An aspartate stands out at this site: it lies in an acidic loop, between an isoleucine and a second aspartate, and both chains of the starting antibody reach toward it. The target is a PqqD family protein from Bacillota, possibly a single domain of it, and the binder is an antibody Fv. Every structure and outcome described here is computed, and none is measured.

Target sequence: MTINRKDNIVCRKIHGSYFLIDISDNYSGDKCSLYEVNQTGMFIWNNIDGNKTIFDLSQLLKDAIIDDIDIEILHNDVSEFVSTLIQKNFLEV

Starting design: VH: EVQLQQSGAELVKPGASVKLSCTSSGFSPTKYSAQWVKQRPEEGLEWIGRINLVIDLLKYDPKFQGKATITVDTSSNTAYLQLNSLTSEDTALYYCTRKEKKDGKLSEYWGQGTLVTVSA VL: DIQMTQSPASLSASVGETVTITCRASGNIKKTLSWFQQKQGKSPQLLVYSASKLADGVPSRFSGSGSGTQYSLKINSLQPEDFGTYYCQHSSTYPRTFGGGTKLEIK

Predicted starting complex, target first:
Amino acid sequence: MTINRKDNIVCRKIHGSYFLIDISDNYSGDKCSLYEVNQTGMFIWNNIDGNKTIFDLSQLLKDAIIDDIDIEILHNDVSEFVSTLIQKNFLEV
Amino acid sequence: EVQLQQSGAELVKPGASVKLSCTSSGFSPTKYSAQWVKQRPEEGLEWIGRINLVIDLLKYDPKFQGKATITVDTSSNTAYLQLNSLTSEDTALYYCTRKEKKDGKLSEYWGQGTLVTVSA
Amino acid sequence: DIQMTQSPASLSASVGETVTITCRASGNIKKTLSWFQQKQGKSPQLLVYSASKLADGVPSRFSGSGSGTQYSLKINSLQPEDFGTYYCQHSSTYPRTFGGGTKLEIK
């Protein structure tokens, strides 16, 4: 299963923290949806391009970390993060 | 050949700052990740922090927050550790380390260490 | 923060003996544990990563094991070059704390 980012979701760095922001909220009233992501979440988000599976993203993260970490741990973490993005309606499935 | 070459020993006064360097050769230029480790005389190892430019990560042990600053100059493959407001407790040997993945195996390389002596 | 408790703090043994050094983590580190050897006057060298994987060039008399919060480094048939101090370090989360070290001395 491949996933893609929705066009109306932008990533911004505000006071040293990263946020994913739905810039189409003009239609849904005045409440802005902000989702704070850590550096790992920002890396995953930036690598979602419509051509990668959760396993592909997990392998990219493992390679980028250059560290002693189990791919299964990363795969679980990436899956959880992607599920949250789907729940927040930030991804096209 | 993979090498980490650290700057020479420093003798400094309390309250001063010092900036240590660690120059890499033989590593991939596009995947920069480095760590710094402190070892006081006759004591164990303390992890200071890590920088990873691929994932825009910079983390410190809380004990070194405000004390240490890690930076990297990718054009020269050099990591830096700046130590501020030096006290006698900062007298230690400081190592830089980098990891590399080769043939599916993880390797970890350590510099020779830089001795910082803080003396009145 | 995860604390690493390493034991024993020091150990005397004869060449040819088998020794075991242990590390206990204050939380589950999911086998993200490394062992280092530091000979006097030298930089640390990686021996074991992922709890049980030997680093390149490390003799097979070294072996690591463990899971969860309990980890061990075993050295079979000690050799003269095995003297020094051994450290564990976890990498499951930040900070990546080291154990307090085990000084291995010849009896």

Binder residues carry H: for the heavy chain or L: for the light chain, and target residues have no prefix. Numbering runs sequentially along each chain, without an antibody scheme.

That aspartate is D67, which initially forms salt bridges with H:K99 and L:R96. The light chain hydrogen-bonds to neighbouring D68, while CDR-H2 lies against the helical residues Q39, F43, A64 and I65. Each trial mutates the best design so far, called the reference.

What happens when H:Y32F, H:V54P, H:S107F and L:S92L are made together? Of the original residues, only H:V54 in CDR-H2 has a steady contact, with A64. The variant ranks worse. It cannot be placed reliably on the target, so there are no new contacts to read and no single mutation to blame.

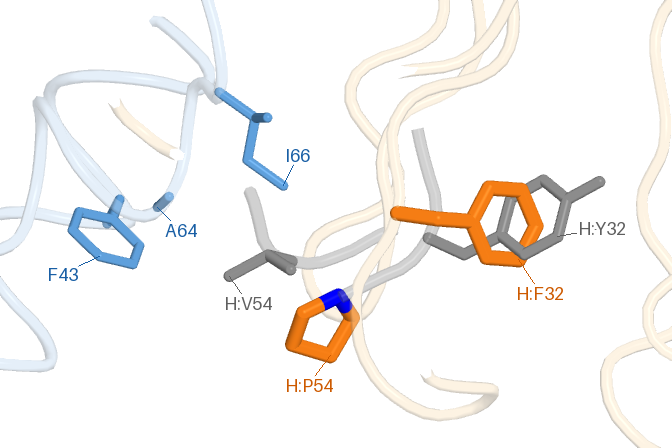
H:V54P and H:Y32F near F43, A64 and I66, with the variant laid onto the earlier pose; old side chains are gray, new ones orange and target residues blue. Each close-up shows one of several predicted models, with close polar atoms joined by dashes; the text goes by what most predictions agree on, which may be fewer bonds.

How does CDR-H2 respond to H:I55F and H:D56S? H:I55 rests against F43 and I65, while H:D56 hydrogen-bonds to Y18 and, through its backbone, to Q39. This pair also ranks worse, again with no dependable placement. A rigid ring may fit poorly where isoleucine sat, or serine may be too short to reach Y18; the trial cannot separate the two.

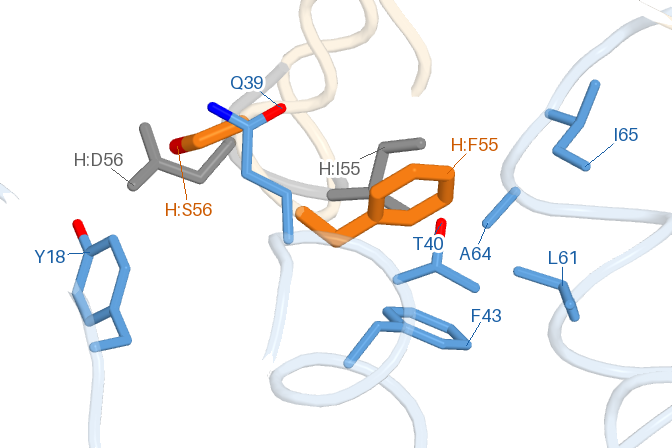
H:I55F and H:D56S beside Y18, Q39, F43 and I65.

Where do H:V54P and L:S50G leave the design? The valine touches A64, and the CDR-L2 serine bonds to D68 through both side chain and backbone. The ranking is about the same, and the reference stays. Proline still touches A64 and glycine keeps the backbone bond, although the serine's side-chain bond goes, along with those from H:D56 to Q39 and L:S91 to D68. Proline seems tolerable here, making it an unlikely sole cause of the first trial's result.

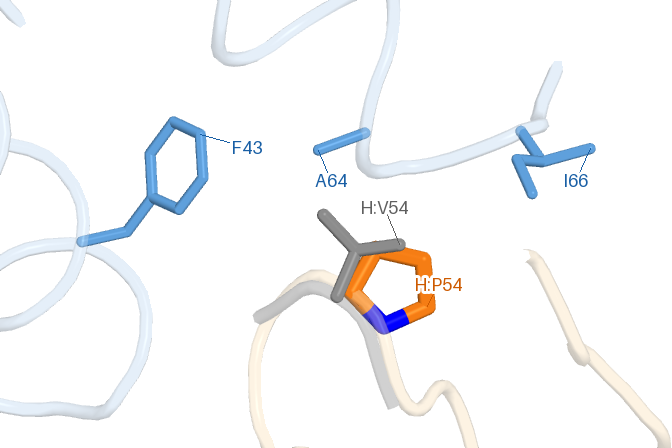
H:V54P beside F43, A64 and I66.

What comes of pairing H:S33D with H:I55L? H:S33 in CDR-H1 only grazes I65, and H:I55 lies against F43 and I65. The design ranks better and becomes the reference. The aspartate now meets I66, and leucine adds A64 to the isoleucine's contacts. Salt bridges appear from H:R50 to D67 and from H:K101 and L:K53 to D68, while the H:N52–I65, H:D56–Q39 and L:K30–I73 contacts disappear. Leucine's different branching may suit the hydrophobic patch, and the aspartate may help orient nearby basic residues, but neither is tested alone.

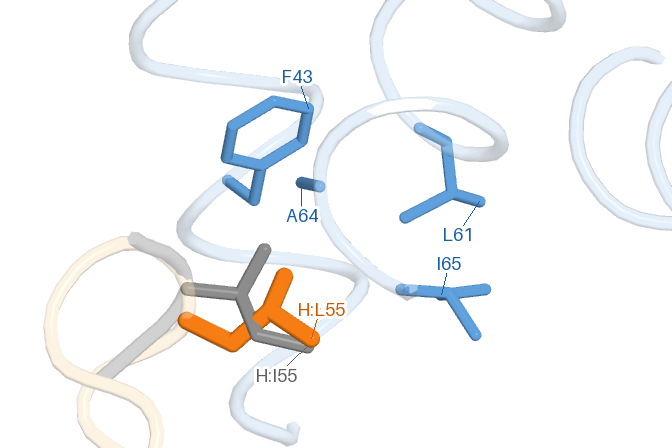
H:I55L among F43, L61, A64 and I65.

How do H:K101R, L:K30R, L:T32I and L:P95S fare as a set? H:K101 in CDR-H3 pairs with D68 but sits near the like charge of K62; the three light-chain residues have no steady contacts. Together they rank better, and all four carry forward. H:R101 hydrogen-bonds to the backbone of K62, I66 and D67 and forms a salt bridge with D63. In CDR-L1, L:R30 lies along I73 and pairs with D77, while L:I32 meets I69. L:S95 makes no lasting contact, but its neighbour L:Y94 now reaches N38 and T40. Arginine's reach and broad hydrogen-bonding head, plus the new hydrophobic contact, plausibly contribute, though the credit belongs to the set.

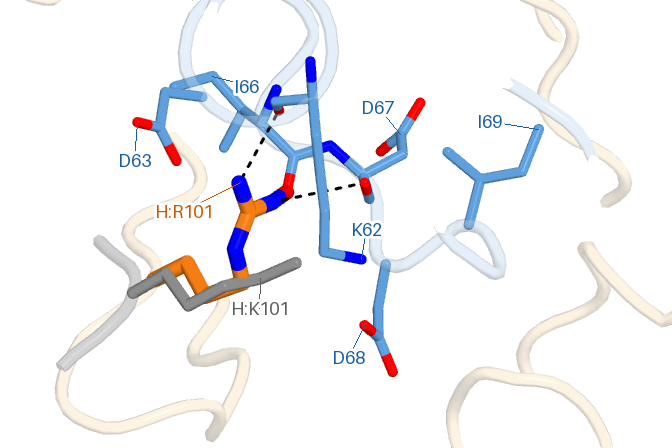
H:K101R with K62, D63 and the loop from I66 to I69.

What is the effect of H:Y32F, H:R101N, H:D103G and L:T93I? H:R101 holds the contacts just described, L:T93 in CDR-L3 touches I65, and the other two have no steady partner. The variant ranks level with the reference, which is kept. Asparagine only brushes K62, I66 and D67, isoleucine keeps the I65 contact, and the other two positions still touch nothing consistently. The L:K53–D68 bridge and L:Y94–T40 bond also vanish. The contacts do not explain why these losses cost so little; either they are dispensable or another mutation compensates.

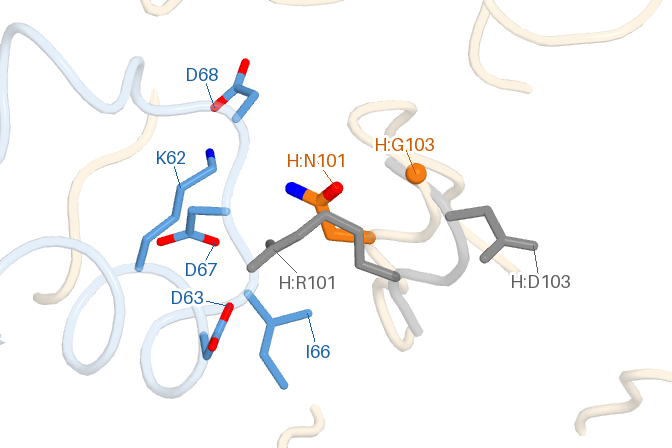
H:R101N and H:D103G near K62, D63, I66, D67 and D68.

What follows from H:N52L with L:R30Y? H:N52 in CDR-H2 hydrogen-bonds to the backbone of A64, and L:R30 contacts I73 and D77. This variant ranks far worse, and no trustworthy complex emerges. Leucine cannot supply asparagine's hydrogen bond and tyrosine cannot form a salt bridge, so either loss could matter.

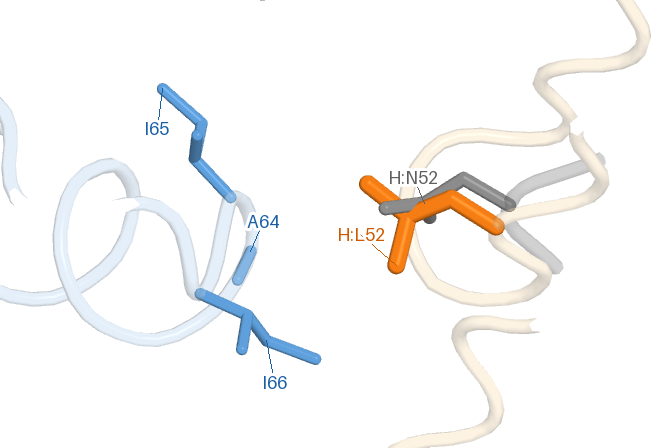
H:N52L beside A64, I65 and I66.

How does CDR-L3 take L:T93I and L:R96Y? The threonine touches I65, and the arginine forms a salt bridge with D67. The pair ranks better, giving a new reference. L:I93 spans I65 and I69, L:Y96 hydrogen-bonds to D67, and H:K31 gains a bond to the backbone of D63. Isoleucine suits two nonpolar neighbours, and D67, already served by H:R50 and H:K99, may not need another positive charge. Since L:T93I also appeared in a set that ranked level, its own share is uncertain.

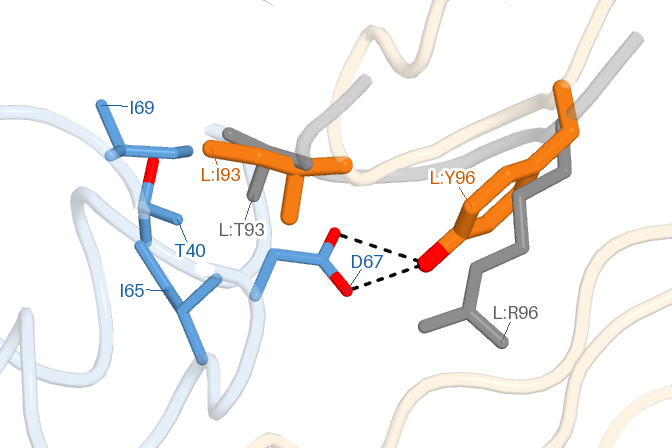
L:T93I and L:R96Y with T40, I65, D67 and I69.

What do L:S50W and L:Y94V do? L:S50 hydrogen-bonds to D68, while L:Y94 lies against N38 and Q39 within a hydrogen-bond network running from N38 to T40. The result ranks worse. Tryptophan touches D70 in place of D68, and valine has no steady contact. Glycine was tolerated at L:50, so the likelier costs are tryptophan's bulk or the loss of the tyrosine's network.

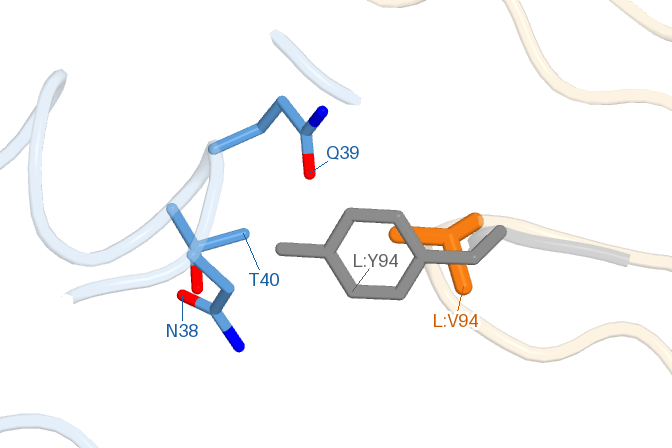
L:Y94V near N38, Q39 and T40.

Where does the design stand after H:K31R and H:L57F? The CDR-H1 lysine lies against D63 and bonds to its backbone, and the CDR-H2 leucine touches Q39. It ranks worse than the reference. Arginine keeps the bond but no longer rests on D63, and phenylalanine still touches Q39. The larger side chains gain no partners, but such small contact changes do not clearly explain the decline.

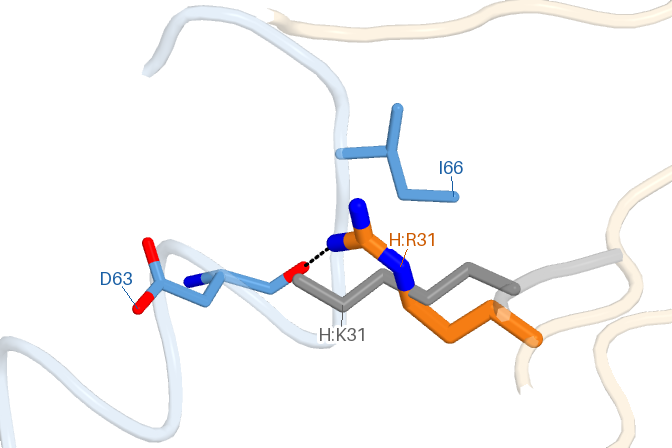
H:K31R beside D63 and I66.

How does L:R30Y combine with L:Y94Q? The arginine contacts I73 and D77, and the tyrosine engages N38, Q39 and T40. Here too the variant ranks worse. L:Y30 keeps I73 but loses D77, and L:Q94 finds no stable partner. Glutamine can hydrogen-bond, yet it drops these contacts just as valine did, suggesting that tyrosine's ring and reach matter.

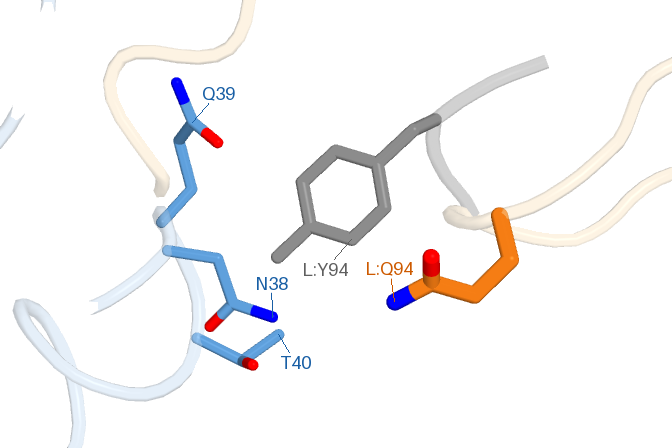
L:Y94Q near N38, Q39 and T40.

And what if L:R30Y is paired with L:S91G? The arginine again starts on I73 and D77, while L:S91 in CDR-L3 hydrogen-bonds to D67. The ranking is essentially unchanged, so the reference remains. Tyrosine keeps only I73, glycine loses the D67 bond, and L:Y96 settles against D67. The D77 bridge therefore looks dispensable, which points to H:N52L and L:Y94Q as the likelier causes of the earlier declines involving L:R30Y.

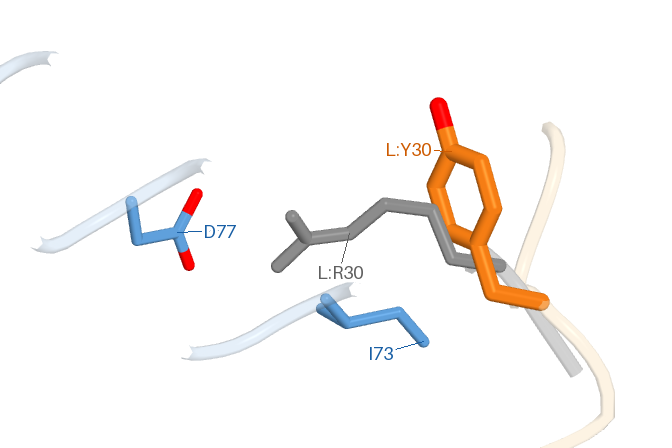
L:R30Y beside I73 and D77.

What results from H:L55W and L:Y96L? H:L55 nestles against F43, A64 and I65, and L:Y96 hydrogen-bonds to D67. The design ranks far worse, with no credible placement on the target. Tryptophan may overfill the leucine's space, and leucine at L:96 has no polar group to offer D67. Either or both could be responsible.

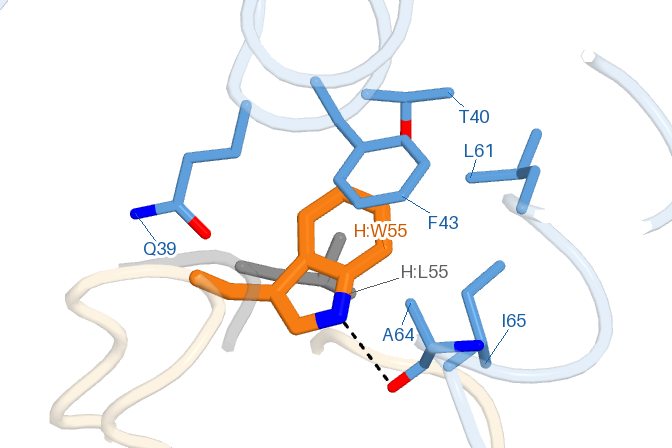
H:L55W among F43, L61, A64 and I65, with Q39 and T40 nearby.

How do H:L55F and H:K59Y play out in CDR-H2? The leucine touches F43, A64 and I65, whereas the lysine has no steady contact. These mutations rank far worse, and the binder shifts on the target. H:F55 keeps F43 and A64 but trades I65 for L60 and D63, while H:Y59 only skims Q39. Some contacts form elsewhere, but the bonds from H:K31, H:R50 and H:N52 to the backbone of D63, I65 and A64, respectively, break. Every variant with an aromatic residue at H:55 ranks worse, suggesting that a ring fits poorly, although each carries a second mutation.

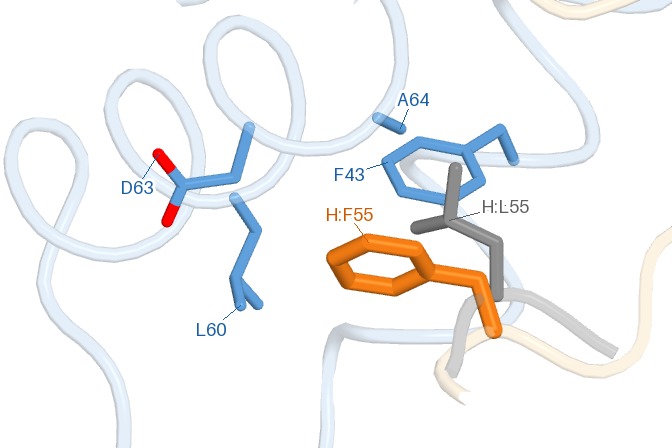
H:L55F with F43, L60, D63 and A64, with the old binder laid onto the new pose.

What about H:D33L with H:R101T? H:D33 touches I66 and sits near the like charge of D67, while H:R101 bonds to the backbone of K62, I66 and D67. The pair ranks far worse. Leucine keeps I66, threonine makes only glancing contact with I66 and D67, and the H:K31–D63 and H:R50–I65 bonds are lost. Because asparagine at H:101 was tolerated in another set, losing arginine may not be the whole explanation. The aspartate may help organize the binder's basic side chains despite its acidic neighbour on the target.

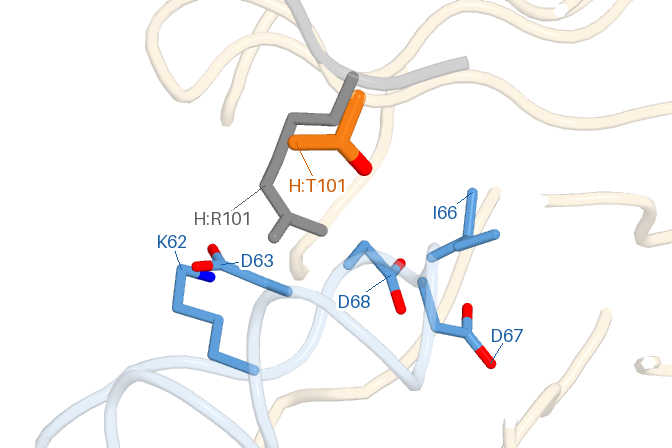
H:R101T near K62, D63, I66, D67 and D68.

The best design overall is the reference established by L:T93I and L:R96Y, which also carries H:S33D, H:I55L, H:K101R, L:K30R, L:T32I and L:P95S. It ranks far better than the start, and its predicted interface is moderately confident.

Final design: VH: EVQLQQSGAELVKPGASVKLSCTSSGFSPTKYDAQWVKQRPEEGLEWIGRINLVLDLLKYDPKFQGKATITVDTSSNTAYLQLNSLTSEDTALYYCTRKERKDGKLSEYWGQGTLVTVSA VL: DIQMTQSPASLSASVGETVTITCRASGNIRKILSWFQQKQGKSPQLLVYSASKLADGVPSRFSGSGSGTQYSLKINSLQPEDFGTYYCQHSSIYSYTFGGGTKLEIK

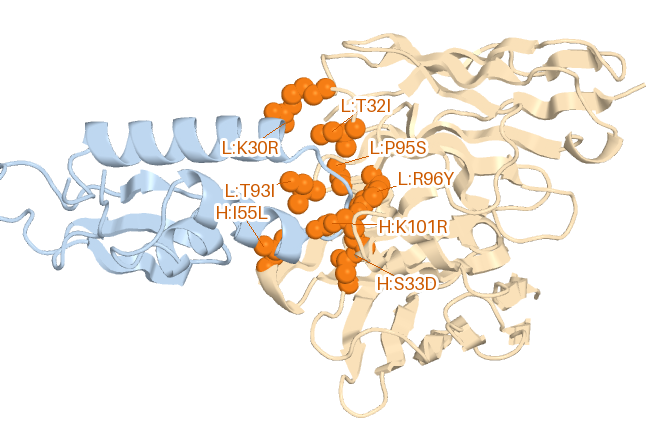
The whole final complex, with the target pale blue, the binder pale orange and side chains that differ from the start as orange spheres.

So what does this target want from a binder? The predictions favor basic and hydrogen-bonding side chains around its acidic loop: H:R50, H:K99 and L:Y96 at D67, and L:S50 and L:K53 at D68, though not every bond appears essential. They favor medium-sized aliphatic residues on the nonpolar surfaces, with H:L55 against F43, A64 and I65, and L:I32 and L:I93 at I69. The exposed backbone from K62 to D67 is met by the donors H:K31, H:R50, H:N52 and H:R101, with H:D33 alongside. At the edges, L:Y94 suits N38 to T40, and H:D56 meets K13 and Y18. L:30, L:91 and H:54 appear more forgiving.

The predictions argue against aromatic rings at H:55, leucine in place of H:D33, H:N52 or L:Y96, smaller replacements for L:Y94, and extra bulk at L:50, H:31 or H:57. Each of these was tried alongside another mutation, so they are inferences from paired changes, and any gain in affinity remains a prediction.